# Substitutions in a minibinder against an Ahrensia response regulator

The target is a response regulator from Ahrensia, possibly a single domain of the protein.

Target sequence: MVLDASSVIRKVAKRILTSEDMVVVEAKNSAEAISMASAQMPDYIIVDAGMNEGQSEDLIRQLRALDRKKDAKIICCMTQVDLASMMRAKRAGADEFLLKPFDRKQLMSQFRTIRKAA

Starting binder sequence: MKPQDFVEMGLTSKEAEDMYRMGLRLLGERPESEEVRRARRRLRKVGREAIAALRAAEAAEAQ

Predicted complex (target, then binder):
């Protein structure tokens, strides 16, 4: 799942992930993301840190609560490195972080570790 | 963000160190530029202050 208010960011992420044979679901807001995750929990969730006017921590916490088996990887995407924001997201349940703008190499590095562990 | 705020979050100094290193790695994956160098300096300042505050709180608790 790619959850970002920016259609450009969602399209870039979707283009890259689809080229790696991944099925990509897009969400424009937290309500859409929660609805999709409730129906079928994705293996990977890319969440925009600035979404919902800085309320991404609550969304991450809600997504993690829906993931009963703790199998989903939540990647928090941000525009700048902010240690306080990263720590808040980590406590809410984020597993990894990614800076915007990202390229194919940066995005796919997030999935290499999971693929080896599975 | 003040060093005490990191202590009140209940994080360990190890967790803060891990996040600090992750931040440095993310910046290191970018082409070097003045903006990246400034971001790295800011991260070092905030990270060192947060880790020092967490270590001090942990040392006080251990006594």
């Amino acid at each position: 799942m790619v959850l970002d208010a920016s259609s450009v960011i969602r399209k870039v992420a979707k283009r890259i992930l689809t080229s790696e044979d991944m099925v990509v679901v897009e969400a424009k807001n937290s309500a859409e993301a929660i609805s999709m995750a409730s129906a079928q929990m994705p293996d990977y969730i890319i969440v925009d840190a600035g979404m919902n006017e800085g309320q991404s921590e609550d969304l991450i916490r809600q997504l993690r609560a829906l993931d009963r088996k703790k199998d989903a990887k939540i990647i928090c995407c941000m525009t700048q490195v902010d240690l306080a924001s990263m720590m808040r997201a980590k406590r809410a349940g984020a597993d990894e972080f990614l800076l915007k703008p990202f390229d194919r190499k940066q995005l796919m590095s997030q999935f290499r570790t999971i693929r080896k562990a599975a | 963000m003040k060093p005490q705020d990191f202590v009140e979050m209940g994080l360990t100094s190890k967790e803060a160190e891990d996040m600090y290193r992750m931040g440095l790695r993310l910046l290191g994956e970018r082409p070097e530029s003045e903006e990246v160098r400034r971001a790295r300096r800011r991260l070092r300042k905030v990270g060192r202050e947060a880790i020092a505050a967490l270590r001090a709180a942990e040392a006080a608790e251990a006594q």

The structures and binding effects described here are plausible, but all are computed and none is measured.

## Step 1. F6L + G10I + Y20R

F6L + G10I + Y20R scores far below the starting design, which remains the parent. In the parent, Phe6 of helix 1 rests against target Leu83, Ala84 and Met87, the backbone of loop residue Gly10 hydrogen-bonds to target Arg91, and Tyr20 of helix 2 grazes target Leu83. The variant cannot be placed reliably on the target. Reduced nonpolar packing or a strained loop could be responsible, but the effects cannot be separated.

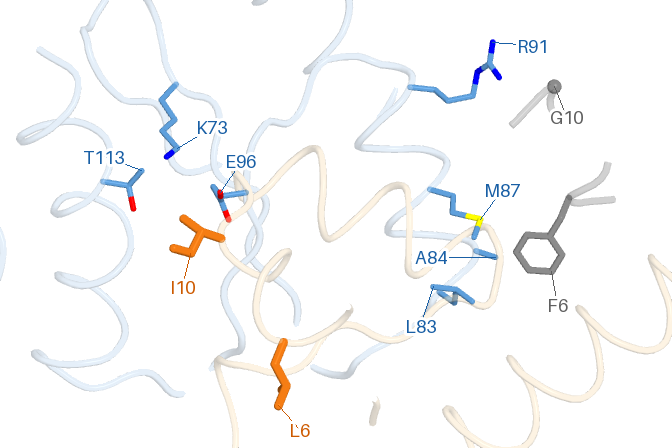
F6L and G10I overlaid on the parent's pose near target Leu83, Ala84, Met87 and Arg91, with old side chains gray, new ones orange and target residues blue. In every panel, a dashed line is a polar contact in that particular model; only those that persist from model to model count as bonds in the text.

## Step 2. L11M

L11M leaves predicted affinity essentially unchanged and is not retained. Leu11, in the loop after the binder's first helix, lies against target Met87 and Arg91, whereas methionine reaches only Met87. A flexible nonpolar side chain appears to be an adequate replacement, though it offers no advantage.

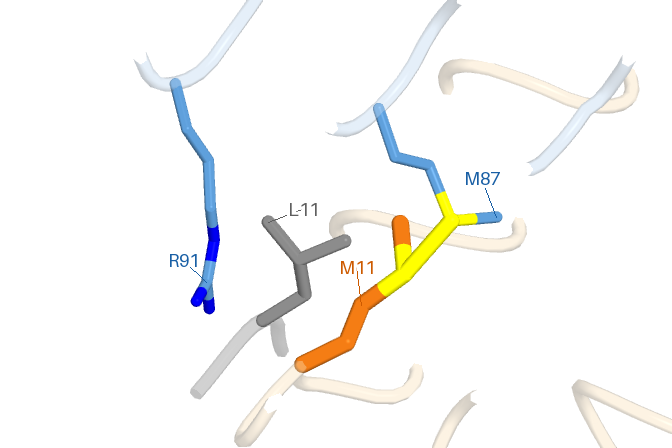
L11M with target Met87 and Arg91.

## Step 3. L43R

With L43R, the modelled interaction gets much weaker, and the parent stands. Leu43 extends from binder helix 3 to target Val81 and Leu83, and the arginine variant has no dependable bound arrangement. These hydrocarbon side chains cannot compensate a charged group for the water it loses, which probably explains the result.

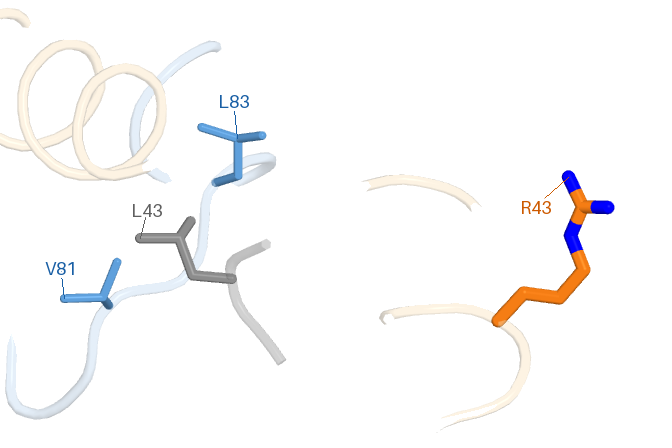
L43R superimposed on the parent's pose beside target Val81 and Leu83.

## Step 4. L27E + R30Y + G47Y

L27E + R30Y + G47Y is computed to be strongly unfavorable and is discarded. In the parent, Leu27 of helix 2 meets target Val81, while Arg30 in the following loop lies on target Leu99 and hydrogen-bonds to the backbone of Pro101. Gly47 of helix 3 only skims target Leu83. The variant's placement is uncertain, so a charge beside Val81, loss of the hydrogen bond and crowding by tyrosine all remain possible causes.

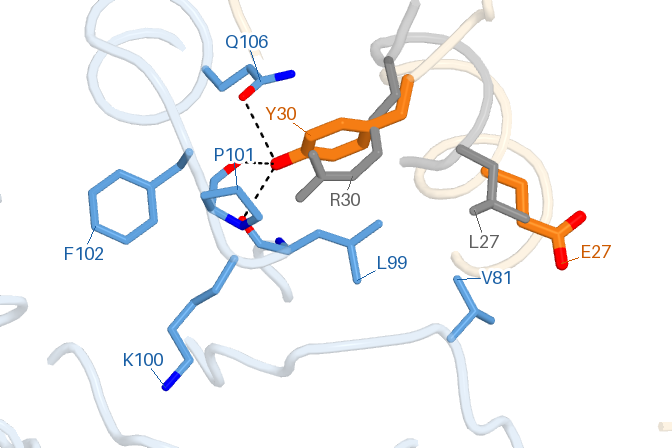
R30Y and L27E with target Val81, Leu99, Pro101 and Gln106.

## Step 5. M9L

M9L scores about level with the parent and is not adopted. Met9, in binder helix 1, contacts target Met87 and Arg88 and makes a backbone hydrogen bond to Arg91. Leucine keeps only the Arg88 contact, while binder Ala16 comes to rest against Met87. Either that gain offsets the losses, or the lost contacts contribute little.

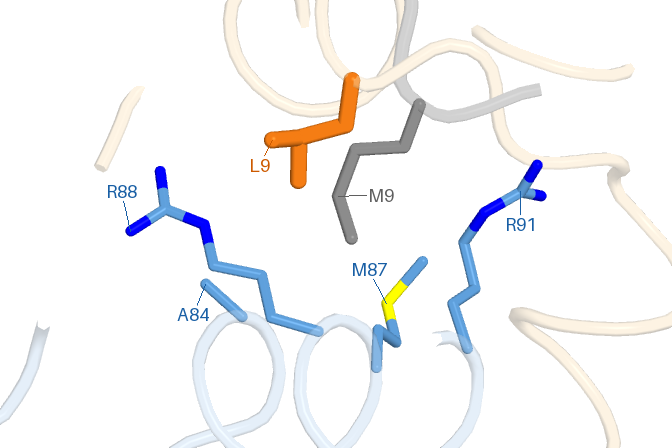
M9L with target Ala84, Met87, Arg88 and Arg91.

## Step 6. M1V

M1V is computed to be neutral, so the parent is unchanged. The binder's N-terminal methionine leans on target Ala84. The shorter valine hardly reaches it, and binder Met9 picks up a contact there. The terminus does not seem to be an important anchor.

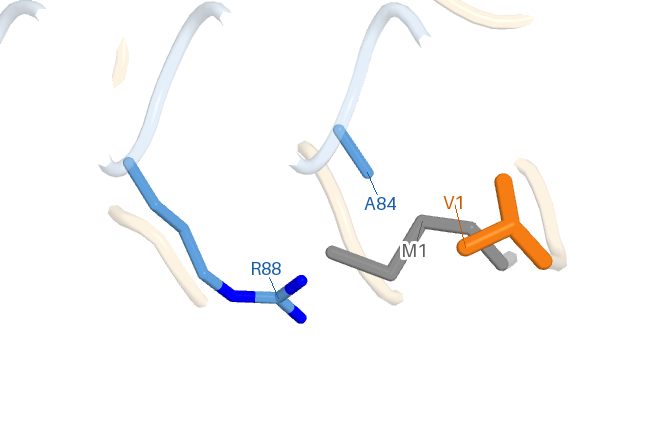
M1V with target Ala84 and Arg88.

## Step 7. L43Y

Predicted affinity with L43Y is about the same as the parent's, and leucine stays. Tyrosine preserves the packing against target Val81 and Leu83, although binder Met22 loses touch with target Phe97. Together with step 3, this suggests that the site has room for a large side chain that presents an uncharged, mostly nonpolar surface.

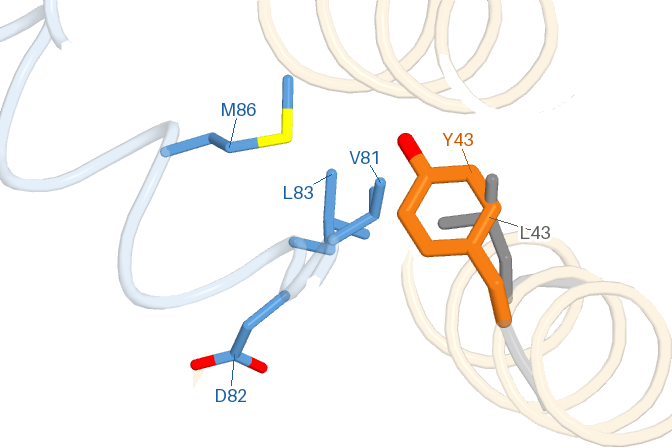
L43Y with target Val81, Asp82, Leu83 and Met86.

## Step 8. L11F

L11F is superior by the score and becomes the parent. Phenylalanine keeps leucine's contacts with target Met87 and Arg91 and extends to Arg88, while binder Ala16 settles against Met87. An aromatic ring offers a broad, rigid face suited to both methionine and arginine side chains. That coverage may be why it helps where the slender methionine of step 2 does not.

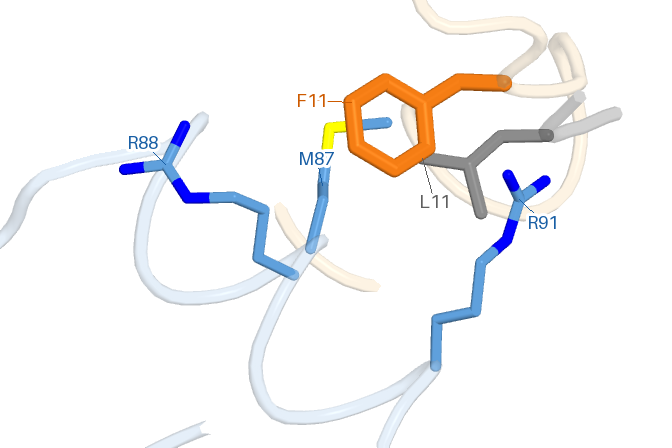
L11F with target Met87, Arg88 and Arg91.

## Step 9. G10N

G10N scores on a par with the new parent and is not carried forward. The hydrogen bond from this binder loop position to target Arg91 persists, as expected for a bond made by the backbone. Asparagine can adopt many of the turn conformations available to glycine, which may explain why it is tolerated.

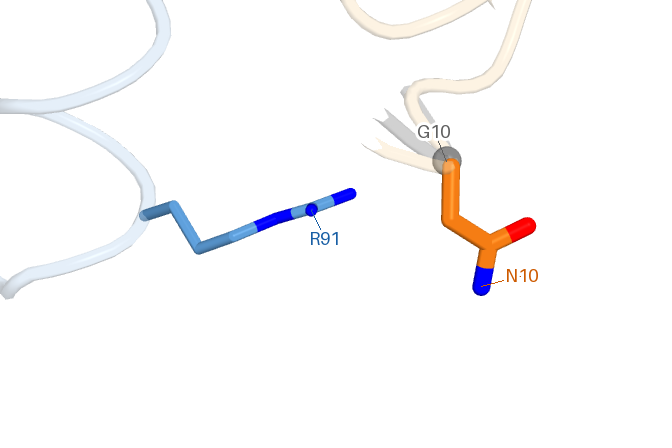
G10N with target Arg91.

## Step 10. L43D

Predicted affinity is much lower with L43D, which is rejected. In the current parent, Leu43 sits against target Val81, but the short aspartate scarcely reaches it. Binder Arg30 also loses its hydrogen bond to the backbone of target Pro101, and binder Val46 separates from target Leu83. Since arginine and aspartate both fare badly while tyrosine is tolerated, this nonpolar site appears to disfavor charge of either sign.

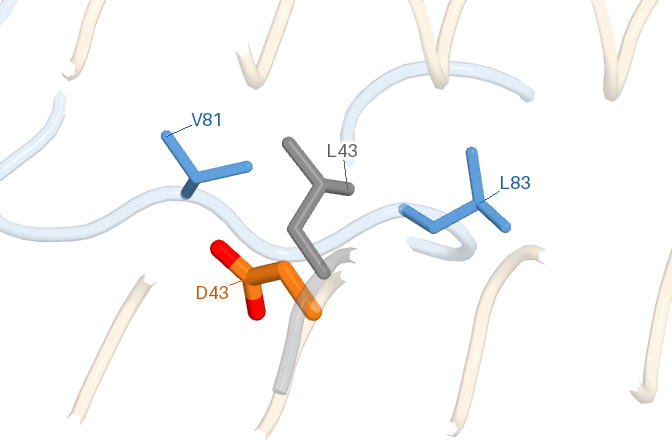
L43D with target Val81 and Leu83.

## Step 11. A16P

A16P is inferior to the parent by the score, and alanine is kept. Both residues contact target Met87 from binder helix 2, and binder Leu43 even gains a contact with target Leu83, so the contacts do not explain the decline. Proline lacks the amide hydrogen used in helical hydrogen bonding and may strain the helix.

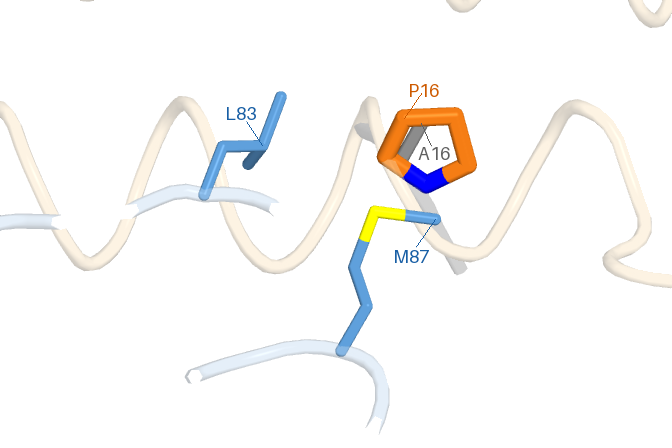
A16P with target Leu83 and Met87.

## Step 12. A16M + L26M + R30F

For A16M + L26M + R30F, the modelled interaction gets weaker, and the parent is retained. Binder Met16 adds target Leu83 to the existing Met87 contact. Met26, also in helix 2, spreads from target Phe97 to Met78, Leu98 and Leu99. Phe30 lies against target Leu99, Pro101 and Gln106 but gives up arginine's hydrogen bond to the Pro101 backbone.

Elsewhere, binder Glu15 gains target Met87, and binder Met19 and Leu43 gain target Leu83, while binder Phe6 and Val46 lose Met87 and Leu83, respectively. Broader contact therefore need not mean a better design. The missing hydrogen bond or displaced packing may outweigh the gains, though no substitution is isolated.

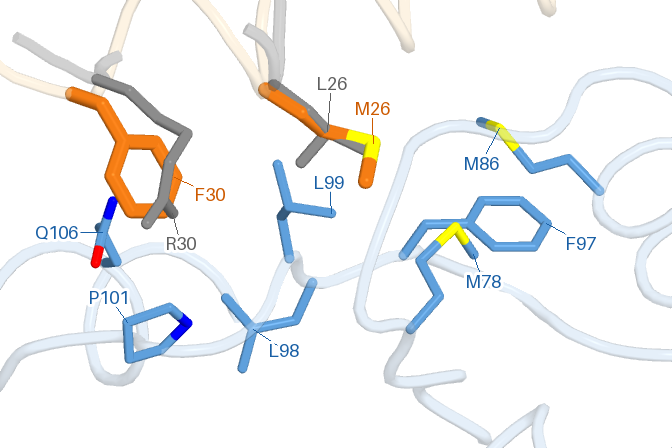
L26M and R30F with target Met78, Phe97, Leu98, Leu99, Pro101 and Gln106.

## Step 13. F6A + T12K + L27F

F6A + T12K + L27F is far inferior by the score and is dropped. No reliable complex emerges. Alanine removes the ring that covers target Leu83, Ala84 and Met87. Lysine puts a positive charge in the binder loop where Thr12 brushes target Met87 and Arg91, and phenylalanine enlarges the side chain facing target Val81. Phe6 is also replaced in step 1 and Leu27 in step 4, but accompanying changes always obscure their individual roles.

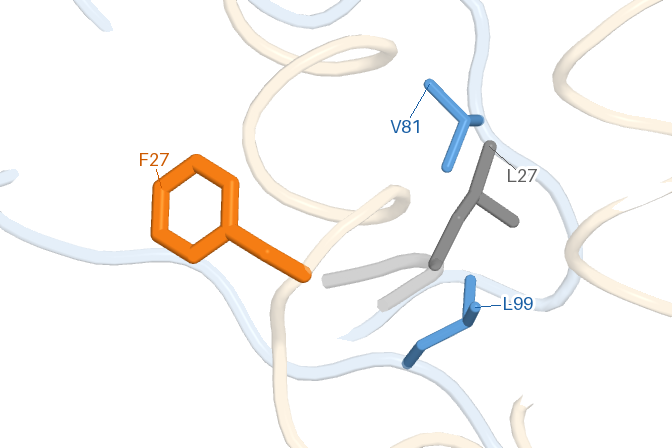
L27F overlaid on the parent's pose near target Val81 and Leu99.

## Step 14. A50L

A50L makes no appreciable difference to predicted affinity and is not kept. Ala50 of binder helix 3 has only marginal contact with target Leu83, whereas leucine presses against both Leu83 and Met87. However, binder Phe6 loses target Leu83, binder Met9 loses target Arg88, and binder Met1 shifts from target Ala84 to Arg88. The added bulk seems to redistribute packing without a net benefit.

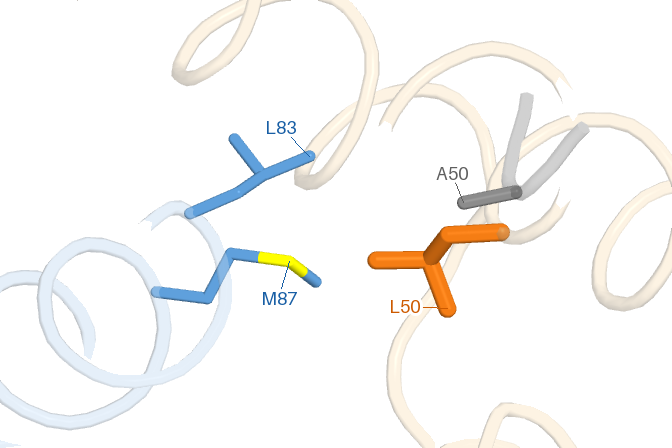
A50L with target Leu83 and Met87.

## Step 15. R42K

The modelled interaction is about as strong with R42K as without it, and the parent stands. Neither side chain at this position in binder helix 3 makes a persistent contact with the target. Little effect is expected from an exchange that preserves charge outside the main contact surface.

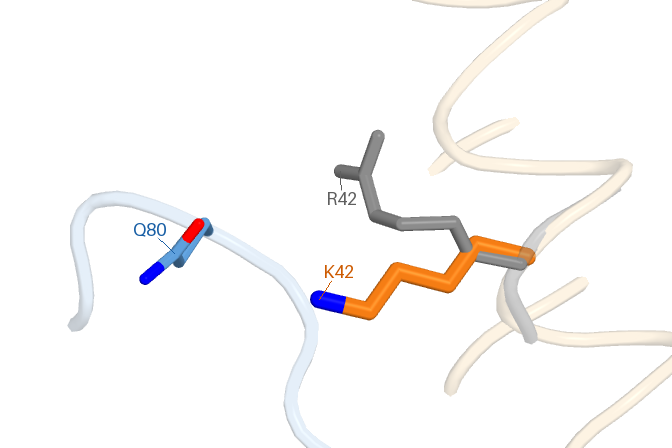
R42K with target Gln80.

## Step 16. M1S + M9E + R30Q

M1S + M9E + R30Q scores far above the parent and is adopted. Binder Ser1 largely relinquishes methionine's contact with target Ala84. Glu9 keeps the packing against target Arg88 and adds a salt bridge to it. Gln30 preserves both the contact with target Leu99 and the hydrogen bond to the Pro101 backbone, now without a positive charge. Binder Val46 loses its contact with target Leu83.

The salt bridge is a plausible source of the gain, and removing a positive charge may also suit a target surface bearing several basic residues. Because the substitutions arrive together, none can be credited alone.

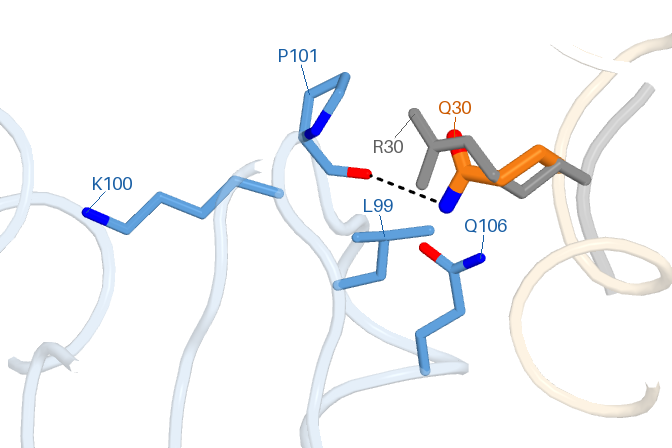
R30Q with target Leu99, Lys100, Pro101 and Gln106.

## Final design and target preferences

The best design overall carries M1S + M9E + L11F + R30Q. Its predicted affinity is much higher than that of the starting design, and its interface is modelled with confidence.

Final binder sequence: SKPQDFVEEGFTSKEAEDMYRMGLRLLGEQPESEEVRRARRRLRKVGREAIAALRAAEAAEAQ

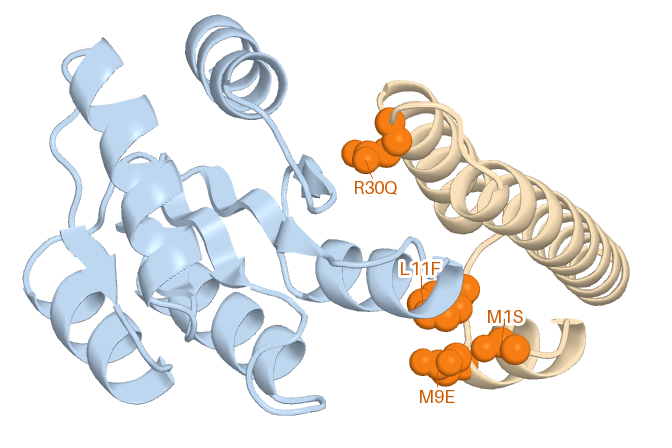
The final complex, with the target pale blue, the binder pale orange and side chains that differ from the start shown as orange spheres.

The predictions favor a nonpolar center bordered by complementary polar groups. Binder Phe6, Phe11, Ala16 and Met19 converge on target Met87, with Phe6 also covering Leu83 and Ala84. Binder Met19, Met22 and Leu26 meet target Phe97 and neighboring Met86 or Leu99, while binder Leu27 and Leu43 contact target Val81. The clearest individual preferences are for an aromatic ring at binder position 11 and a sizable uncharged side chain at position 43.

At the border, the best model pairs binder Glu9 with target Arg88, binder Glu15 with target Arg91, and binder Arg25 with target Glu96. It also has hydrogen bonds involving the backbone between binder Gly10 and target Arg91, binder Glu29 and target Gln106, and binder Gln30 and target Pro101. These features suggest acidic side chains opposite the target's arginines and a flexible hydrogen-bond donor at position 30, although their separate contributions are untested.

The predictions disfavor charge at binder position 43 and proline at position 16. They also warrant caution in replacing Phe6 or Leu27 or placing an aromatic ring at position 30, changes seen only in unfavorable combinations. Extra bulk that merely displaces existing packing brings no computed benefit.